The target is an Arc family DNA-binding protein from Gluconobacter, or possibly one domain of it.

Target sequence: MADEDRYTRITLRIPKELTALLKAAADDSSHSMNAEIVQRLEQSFHNDAFIEVNDDMAEVNLTLAMDMFEWKKEILDSVENDPAATEIEKAIASHEFDKAQRHMRSLFSAVRLSAPLKAELAKRKIR

Starting minibinder: SKRKKEAKRRFKKAMRVFKKNLNKASKSENPDYQELYEKYKPQFDEKSEQLFNNPDPDLEVFEEIEDMFEEFNREFSEILKKQ

In silico complex, binder last:
Amino acid sequence: MADEDRYTRITLRIPKELTALLKAAADDSSHSMNAEIVQRLEQSFHNDAFIEVNDDMAEVNLTLAMDMFEWKKEILDSVENDPAATEIEKAIASHEFDKAQRHMRSLFSAVRLSAPLKAELAKRKIR
Amino acid sequence: SKRKKEAKRRFKKAMRVFKKNLNKASKSENPDYQELYEKYKPQFDEKSEQLFNNPDPDLEVFEEIEDMFEEFNREFSEILKKQ
């Protein structure tokens, strides 16, 4: 009674070739067919959620790297225009800017731009 | 400091996204994701305090948060590829 309230009964039509694969996998795992199917469905939704996490974090990282690049550029411009700035201070600011630029560029080459992200970049008119 | 205020706002939003993703990892039965959570939860808590409880965080705080996010994403991607 309580166990039946936790489960929904459905009827599916599954291609014979897929049923054979599921049976073989279930036997290899010491699972019933039902347990094997439930596990694979759960894993499929779990994988979808984690793919979204990965894509969300990649877009976040790129966005933050763009912010840091612009901030380091402002620092470099400020130091280069400061008559009191030493050559060491200018070299440090230049190095930090170059590092931020390389980091941002590496994220661009590694990120698969989604349609929403492409639209957002176009709206910002920022490379 | 207009640039800093905008960066702080965007980094705070990113920290909220990161927290959600850490929580998803903590609920996973996969031990690799559990290990990832245990590694980054203390770092997140430390950086969250530095960002949210300091009205004027140093540039280093933002750089360290950026490093944390990047390393998390790299390790997360490696776990995802193994599945």

Every structure and outcome here is computed, and none has been confirmed by experiment.

The first candidate changes the binder's Phe11 to His, in helix 1, where the phenyl ring rests on the target's Leu64 and Met68. Relative to the starting design, the mutation is predicted to make a better binder. His11 keeps Leu64 and releases Met68, while the binder's Glu63, Glu66 and Glu70 gain contacts with the target. A smaller, more polar ring may let helix 3 settle differently. This candidate becomes the parent, the best design so far, on which new mutations are made.

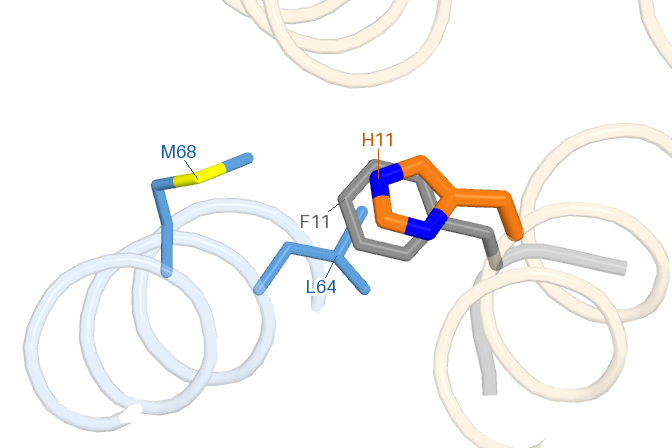
Phe11 to His beside the target's Leu64 and Met68, with the old side chain gray, the new one orange and target residues blue. The close-ups each come from a single predicted structure, whose polar contacts are dashed; the description keeps to bonds found in a majority of the models.

Next come Phe69 to Leu and Glu70 to Val, in helix 3. Phe69 lies against the target's Met57 and Leu64, while Glu70 touches its Asn61, His103 and Leu107 and hydrogen bonds to His103. The model suggests that this candidate binds about as well as the parent, which stays. Leu69 keeps Met57 and trades Leu64 for a backbone hydrogen bond to Asn61. Val70 keeps the same neighbors without the hydrogen bond, so that bond may be dispensable.

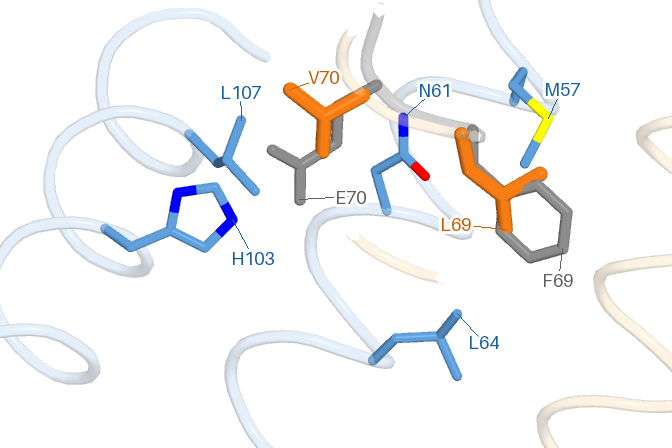
Phe69 to Leu and Glu70 to Val, with the target's Met57, Asn61, Leu64, His103 and Leu107.

Another candidate combines Arg3 to Phe with Glu66 to Trp. Arg3 lies along the target's Glu70, Trp71 and Glu74, forming a salt bridge with the last, and Glu66 touches the target's Leu64 and Met68. The predicted effect on binding is unfavorable, and both are discarded. Phe3 keeps its neighbors but cannot pair charges. Trp66 reaches Leu64, Ala65, His103, Leu107 and the Asn61 backbone, while the binder's Phe69 loses Met57. Either the missing charge or the added bulk could be responsible.

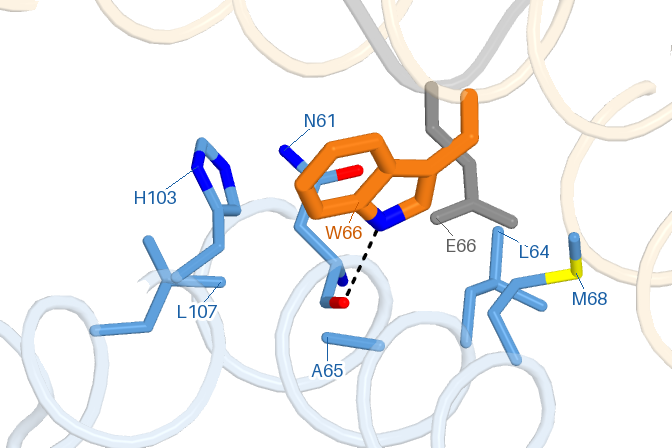
Glu66 to Trp, with the target's Asn61, Leu64, Ala65, Met68, His103 and Leu107.

Now consider Lys24 to Trp with Leu80 to Val. Lys24 touches the target's Val53, and Leu80 sits on its Phe50, Ile51 and Asn54. The pair is predicted to make a much poorer binder and is dropped. Trp24 hydrogen bonds to His46 and spreads over Ala49, Phe50 and Val53, but the binder's Tyr33 loses Phe50. The shorter Val80 keeps Phe50 and finds Leu117, giving up Ile51 and Asn54. The new contacts apparently do not make up for the packing they replace.

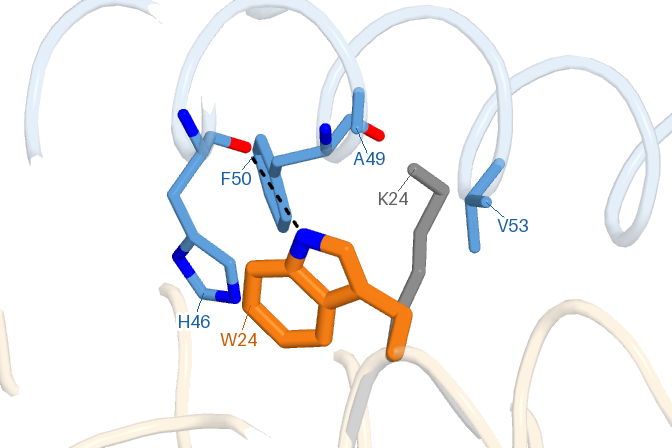
Lys24 to Trp, with the old binder overlaid on the new pose and the target's His46, Ala49, Phe50 and Val53.

The mutations Ala14 to Ser and Ser77 to Thr affect a residue that grazes the target's Val60 and Leu64 and one that hydrogen bonds to its Asn54. Modelled binding is about the same, so the parent stands. Ser14 remains marginal and Thr77 preserves the bond, probably because it too offers a hydroxyl.

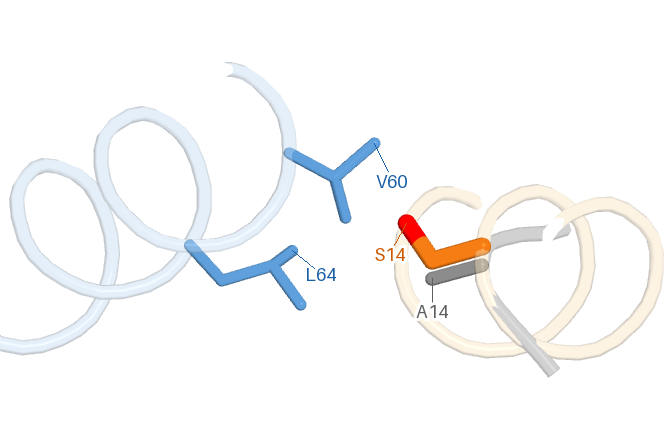
Ala14 to Ser, with the target's Val60 and Leu64.

Arg10 to Gln is paired with Tyr33 to Ala. Arg10 forms a salt bridge with the target's Asp67, and Tyr33, in helix 2, leans on its Phe50. The predicted effect is unfavorable, and neither is kept. Gln10 touches Asp67 without a charge, and Ala33 makes no lasting contact with the target. Losing the salt bridge, the aromatic packing or both could explain the result.

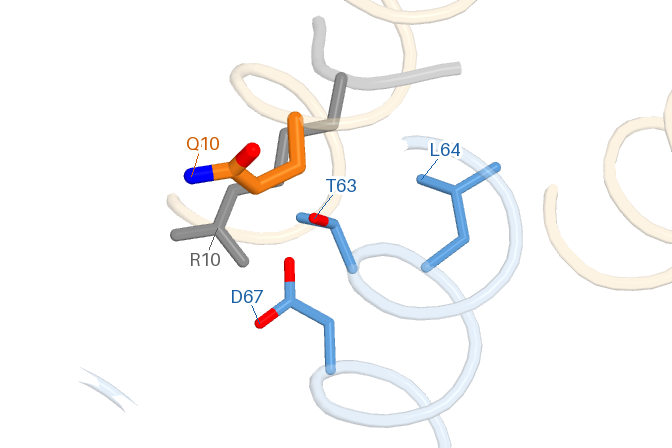
Arg10 to Gln, with the target's Thr63, Leu64 and Asp67.

The following candidate carries Ala7 to Leu and Glu66 to Met. Ala7 sits against the target's Trp71, and Glu66 against its Leu64 and Met68. It is predicted to be a far poorer binder and is set aside. The model cannot place it reliably on the target, so there are no new contacts to interpret. Leucine may be too large beside Trp71, but the two mutations cannot be separated.

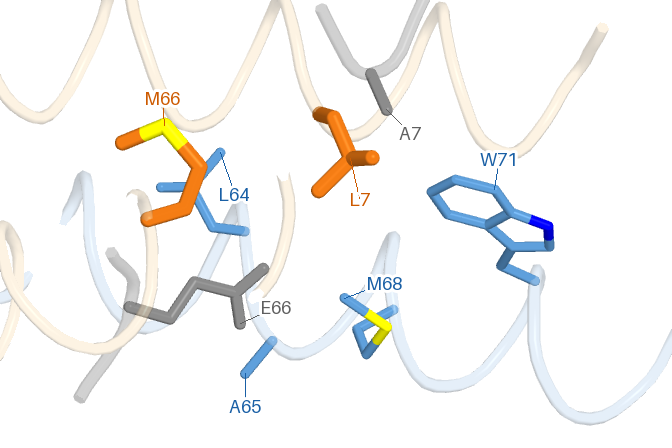
Ala7 to Leu and Glu66 to Met, overlaid on the parent's pose, with the target's Leu64, Ala65, Met68 and Trp71.

Take next Lys4 to Leu and Leu80 to Phe. Lys4 lies on the target's Trp71, and Leu80 on its Phe50, Ile51 and Asn54. This candidate is expected to bind much worse, and the parent remains. Leu4 only brushes Trp71, and Phe80 retains just Phe50. Both replacements of Leu80 lose Ile51 and Asn54, suggesting that leucine's shape fits here, although neither is tested alone.

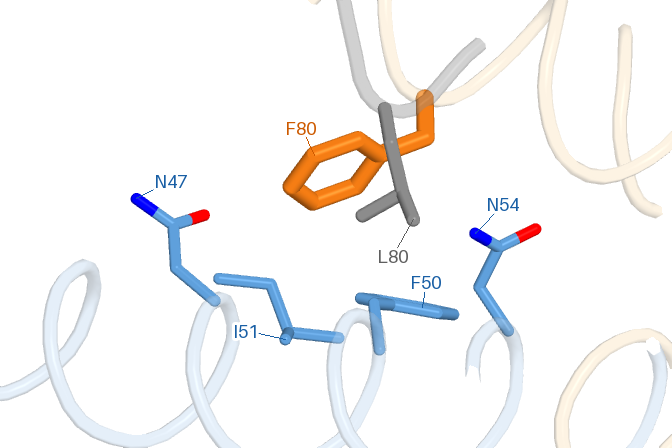
Leu80 to Phe, with the target's Asn47, Phe50, Ile51 and Asn54.

Arg10 to Tyr comes with Leu59 to Phe. Arg10 pairs with the target's Asp67, and Leu59, in helix 3, nestles against its Met68, Trp71 and Lys72. The computed effect is strongly unfavorable, so both are dropped. Tyr10 touches Thr63 and Asp67 without a salt bridge, and Phe59 keeps leucine's partners. A ring may suit the acidic Asp67 poorly, though crowding at position 59 is also possible.

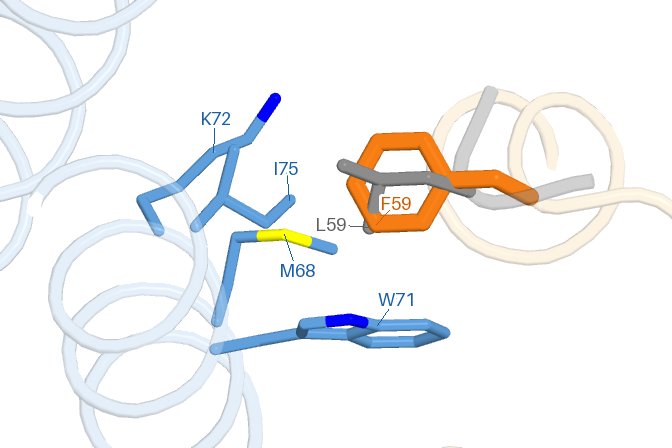
Leu59 to Phe, with the target's Met68, Trp71, Lys72 and Ile75.

In the next candidate, Val17 to Ile joins Phe69 to Tyr. Val17 hardly reaches the target's Met57, while Phe69 rests on both Met57 and Leu64. The pair is predicted to make a much poorer binder and is not retained. The binder shifts on the target, bringing Ile17 to Asp67 and Tyr69 to Leu64, Met68 and Trp71. The original hydrophobic site may have no room for tyrosine's hydroxyl, though Ile17 could also drive the move.

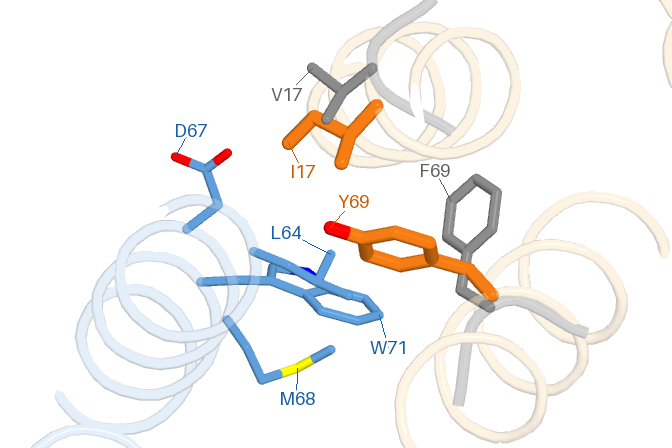
Phe69 to Tyr and Val17 to Ile, with the old binder overlaid on the new pose and the target's Leu64, Asp67, Met68 and Trp71.

We turn to Glu70 to Asp and Gln83 to Ile. The binder's Glu70 hydrogen bonds to the target's His103 and touches Asn61 and Leu107, while the terminal Gln83 hydrogen bonds to the target's Asn47. Predicted binding is about level with the parent, which is kept. Asp70 bonds to both Asn61 and His103 but leaves Leu107, and Ile83 simply rests on Asn47. Both positions appear tolerant.

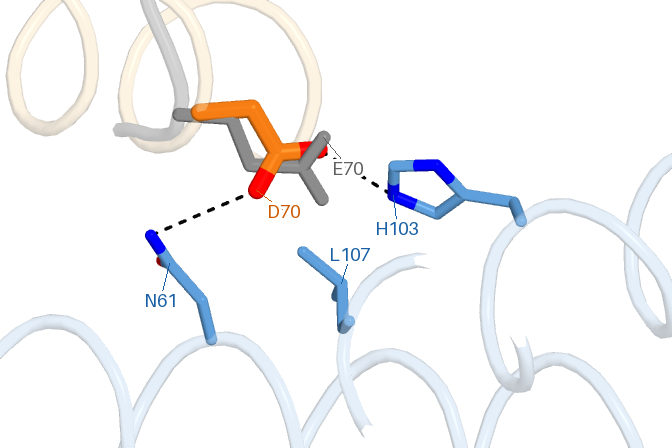
Glu70 to Asp, with the target's Asn61, His103 and Leu107.

Phe69 to Leu now appears alone, replacing the ring that lies on the target's Met57 and Leu64. The computed effect is neutral, and the parent keeps Phe69. Leu69 again holds Met57 and makes a backbone hydrogen bond to Asn61, while the binder's Phe18 loses Met57. A smaller hydrophobic side chain seems sufficient here.

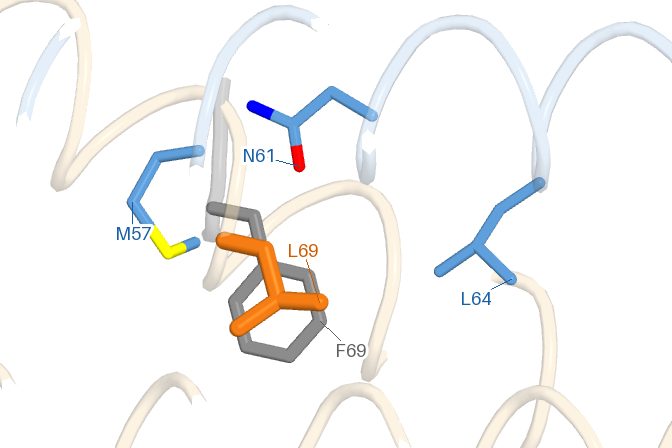
Phe69 to Leu, with the target's Met57, Asn61 and Leu64.

Arg10 to Trp, also alone, replaces the salt bridge partner of the target's Asp67. It is predicted to make a far poorer binder and is discarded. Trp10 touches the target's Thr63, Asp67, Glu120 and Arg124, but a wider footprint does not help. As with tyrosine, the likely difficulty is a bulky ring in polar, charged surroundings.

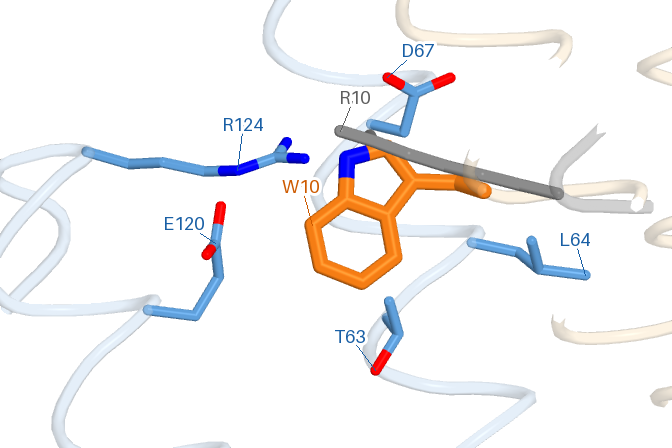
Arg10 to Trp, with the target's Thr63, Leu64, Asp67, Glu120 and Arg124.

Phe69 to Trp changes the ring lying on the target's Met57 and Leu64. The model expects much weaker binding, so Phe69 stays. Trp69 keeps both partners, adds Val60 and hydrogen bonds to Asn61, while the binder's Phe18 and Glu70 lose Met57 and Asn61, respectively. Taken with leucine and tyrosine, this suggests that the site accepts nothing larger or more polar than phenylalanine.

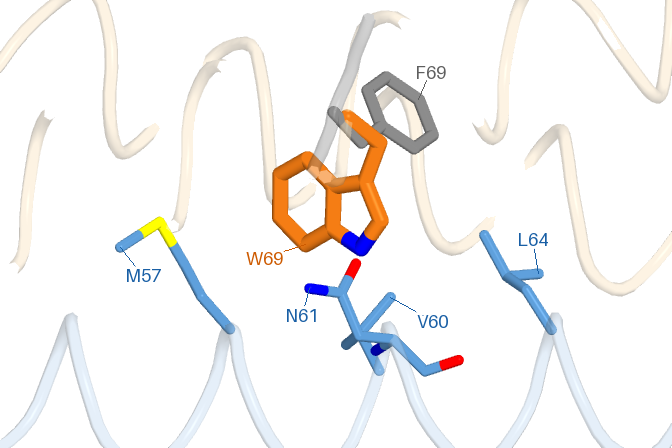
Phe69 to Trp, with the target's Met57, Val60, Asn61 and Leu64.

Another pair is Arg10 to Ser and Phe76 to Asn. Arg10 pairs with the target's Asp67, and Phe76, in helix 3, covers its Phe50, Val53 and Asn54. The predicted effect is favorable, and this candidate becomes the parent. Ser10 hydrogen bonds to Asp67, and Asn76 to the backbone of Phe50. The binder's His11 and Ala14 gain contacts with Met68 and Leu64, and its Arg3 loses the salt bridge to Glu74. Small polar side chains may let the helices seat better, though neither mutation can be credited alone. The salt bridge at position 10 is evidently not essential.

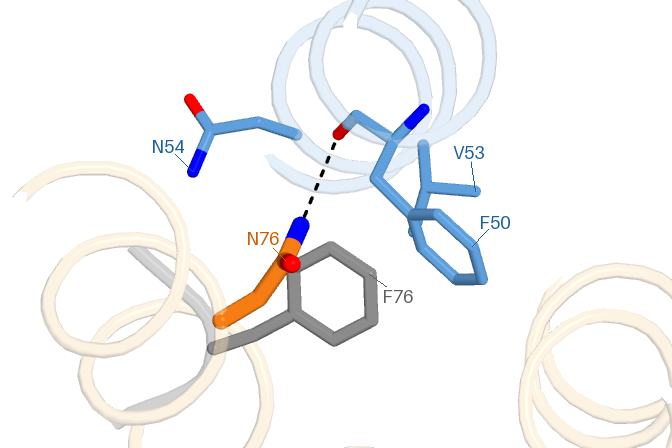
Phe76 to Asn, with the target's Phe50, Val53 and Asn54.

On this parent, Phe18 to Ile alters a helix 1 residue that rests on the target's Met57. The mutation is predicted to make a much poorer binder and is dropped. Ile18 has no stable target contact, and the binder's Val17 loses Val60 while its Ser28 loses His46 and Phe50. Since Phe18 lets go of Met57 without penalty in the Leu69 candidates, the ring may matter also for supporting this end of the helix.

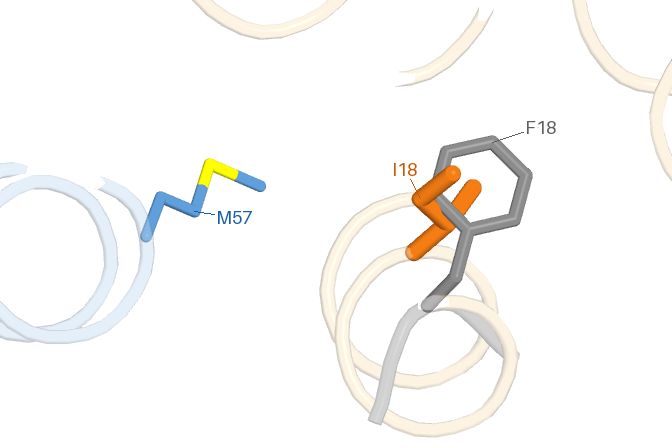
Phe18 to Ile, with the target's Met57.

Lys2 to Tyr is combined with Asn76 to Tyr. Lys2 only skims the target's Glu74, and Asn76 hydrogen bonds to the target's Phe50 backbone. This candidate is expected to bind worse, and the parent is retained. Tyr2 stays peripheral, whereas Tyr76 exchanges the hydrogen bond for contact with Val53, and the binder's Val17, Phe18 and Asn21 lose target contacts. Renewed bulk at position 76 is the likelier cause, though it is not isolated.

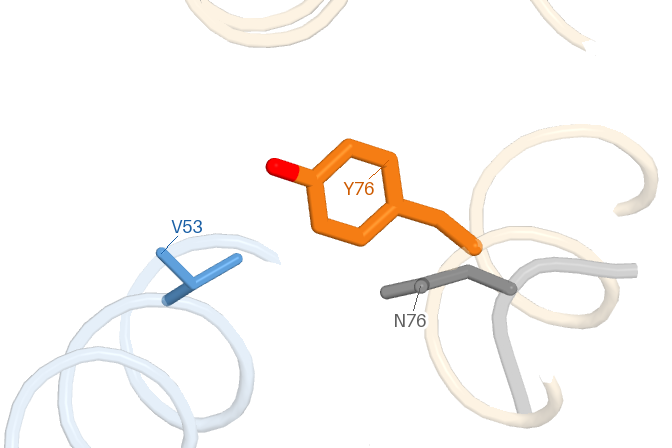
Asn76 to Tyr, with the old binder overlaid on the new pose and the target's Val53.

Arg3 to Gly accompanies Leu59 to Met. Arg3 lies along the target's Glu70, Trp71 and Glu74, with a backbone hydrogen bond to Glu74, and Leu59 touches the target's Met68, Trp71 and Lys72. The computed effect is neutral, leaving the parent unchanged. Gly3 keeps the backbone bond and flexible Met59 keeps leucine's partners, which suggests that the Arg3 side chain contributes little in this parent.

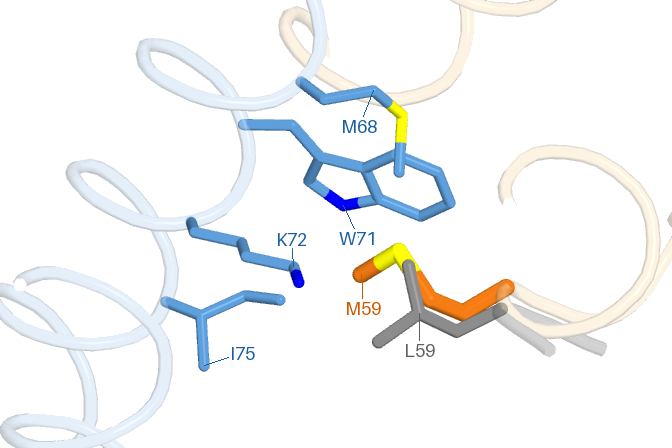
Leu59 to Met, with the target's Met68, Trp71, Lys72 and Ile75.

The best design overall carries Phe11 to His, Arg10 to Ser and Phe76 to Asn. It has a confidently modelled interface and is predicted to bind far better than the starting design.

Final sequence: SKRKKEAKRSHKKAMRVFKKNLNKASKSENPDYQELYEKYKPQFDEKSEQLFNNPDPDLEVFEEIEDMFEEFNRENSEILKKQ

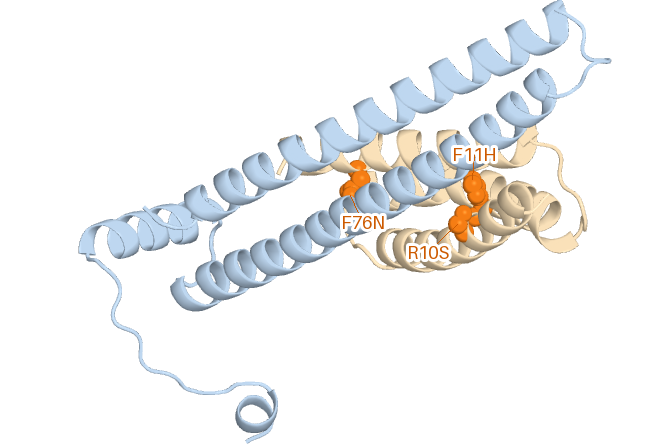
The whole final complex, with the target pale blue, the binder pale orange and the side chains that differ from the start as orange spheres.

The predictions favor a binder that lays helices 1 and 3 along the target's helical surface from Phe50 to Trp71, using hydrophobic side chains of well-matched size. On the binder, that means Phe18 and Phe or Leu at 69 near the target's Met57, Ala7 and Leu or Met at 59 against its Trp71, and Tyr33 and Leu80 around its Phe50. Modest polar residues are favored between these: His11 by the target's Leu64 and Met68, and, as a pair, Ser10 bonding to Asp67 and Asn76 to the Phe50 backbone. Ser or Thr at binder position 77 supplies a hydroxyl for the target's Asn54, while positions 70 and 83 appear forgiving.

The predictions disfavor Trp at binder positions 10 and 69 and Ile at 18. With less certainty, because the mutations come in pairs, they also disfavor Tyr at 10, 69 or 76, Trp at 24 or 66, and resizing Ala7 or Leu80. On this target, a large ring that adds contacts repeatedly accompanies weaker predicted binding.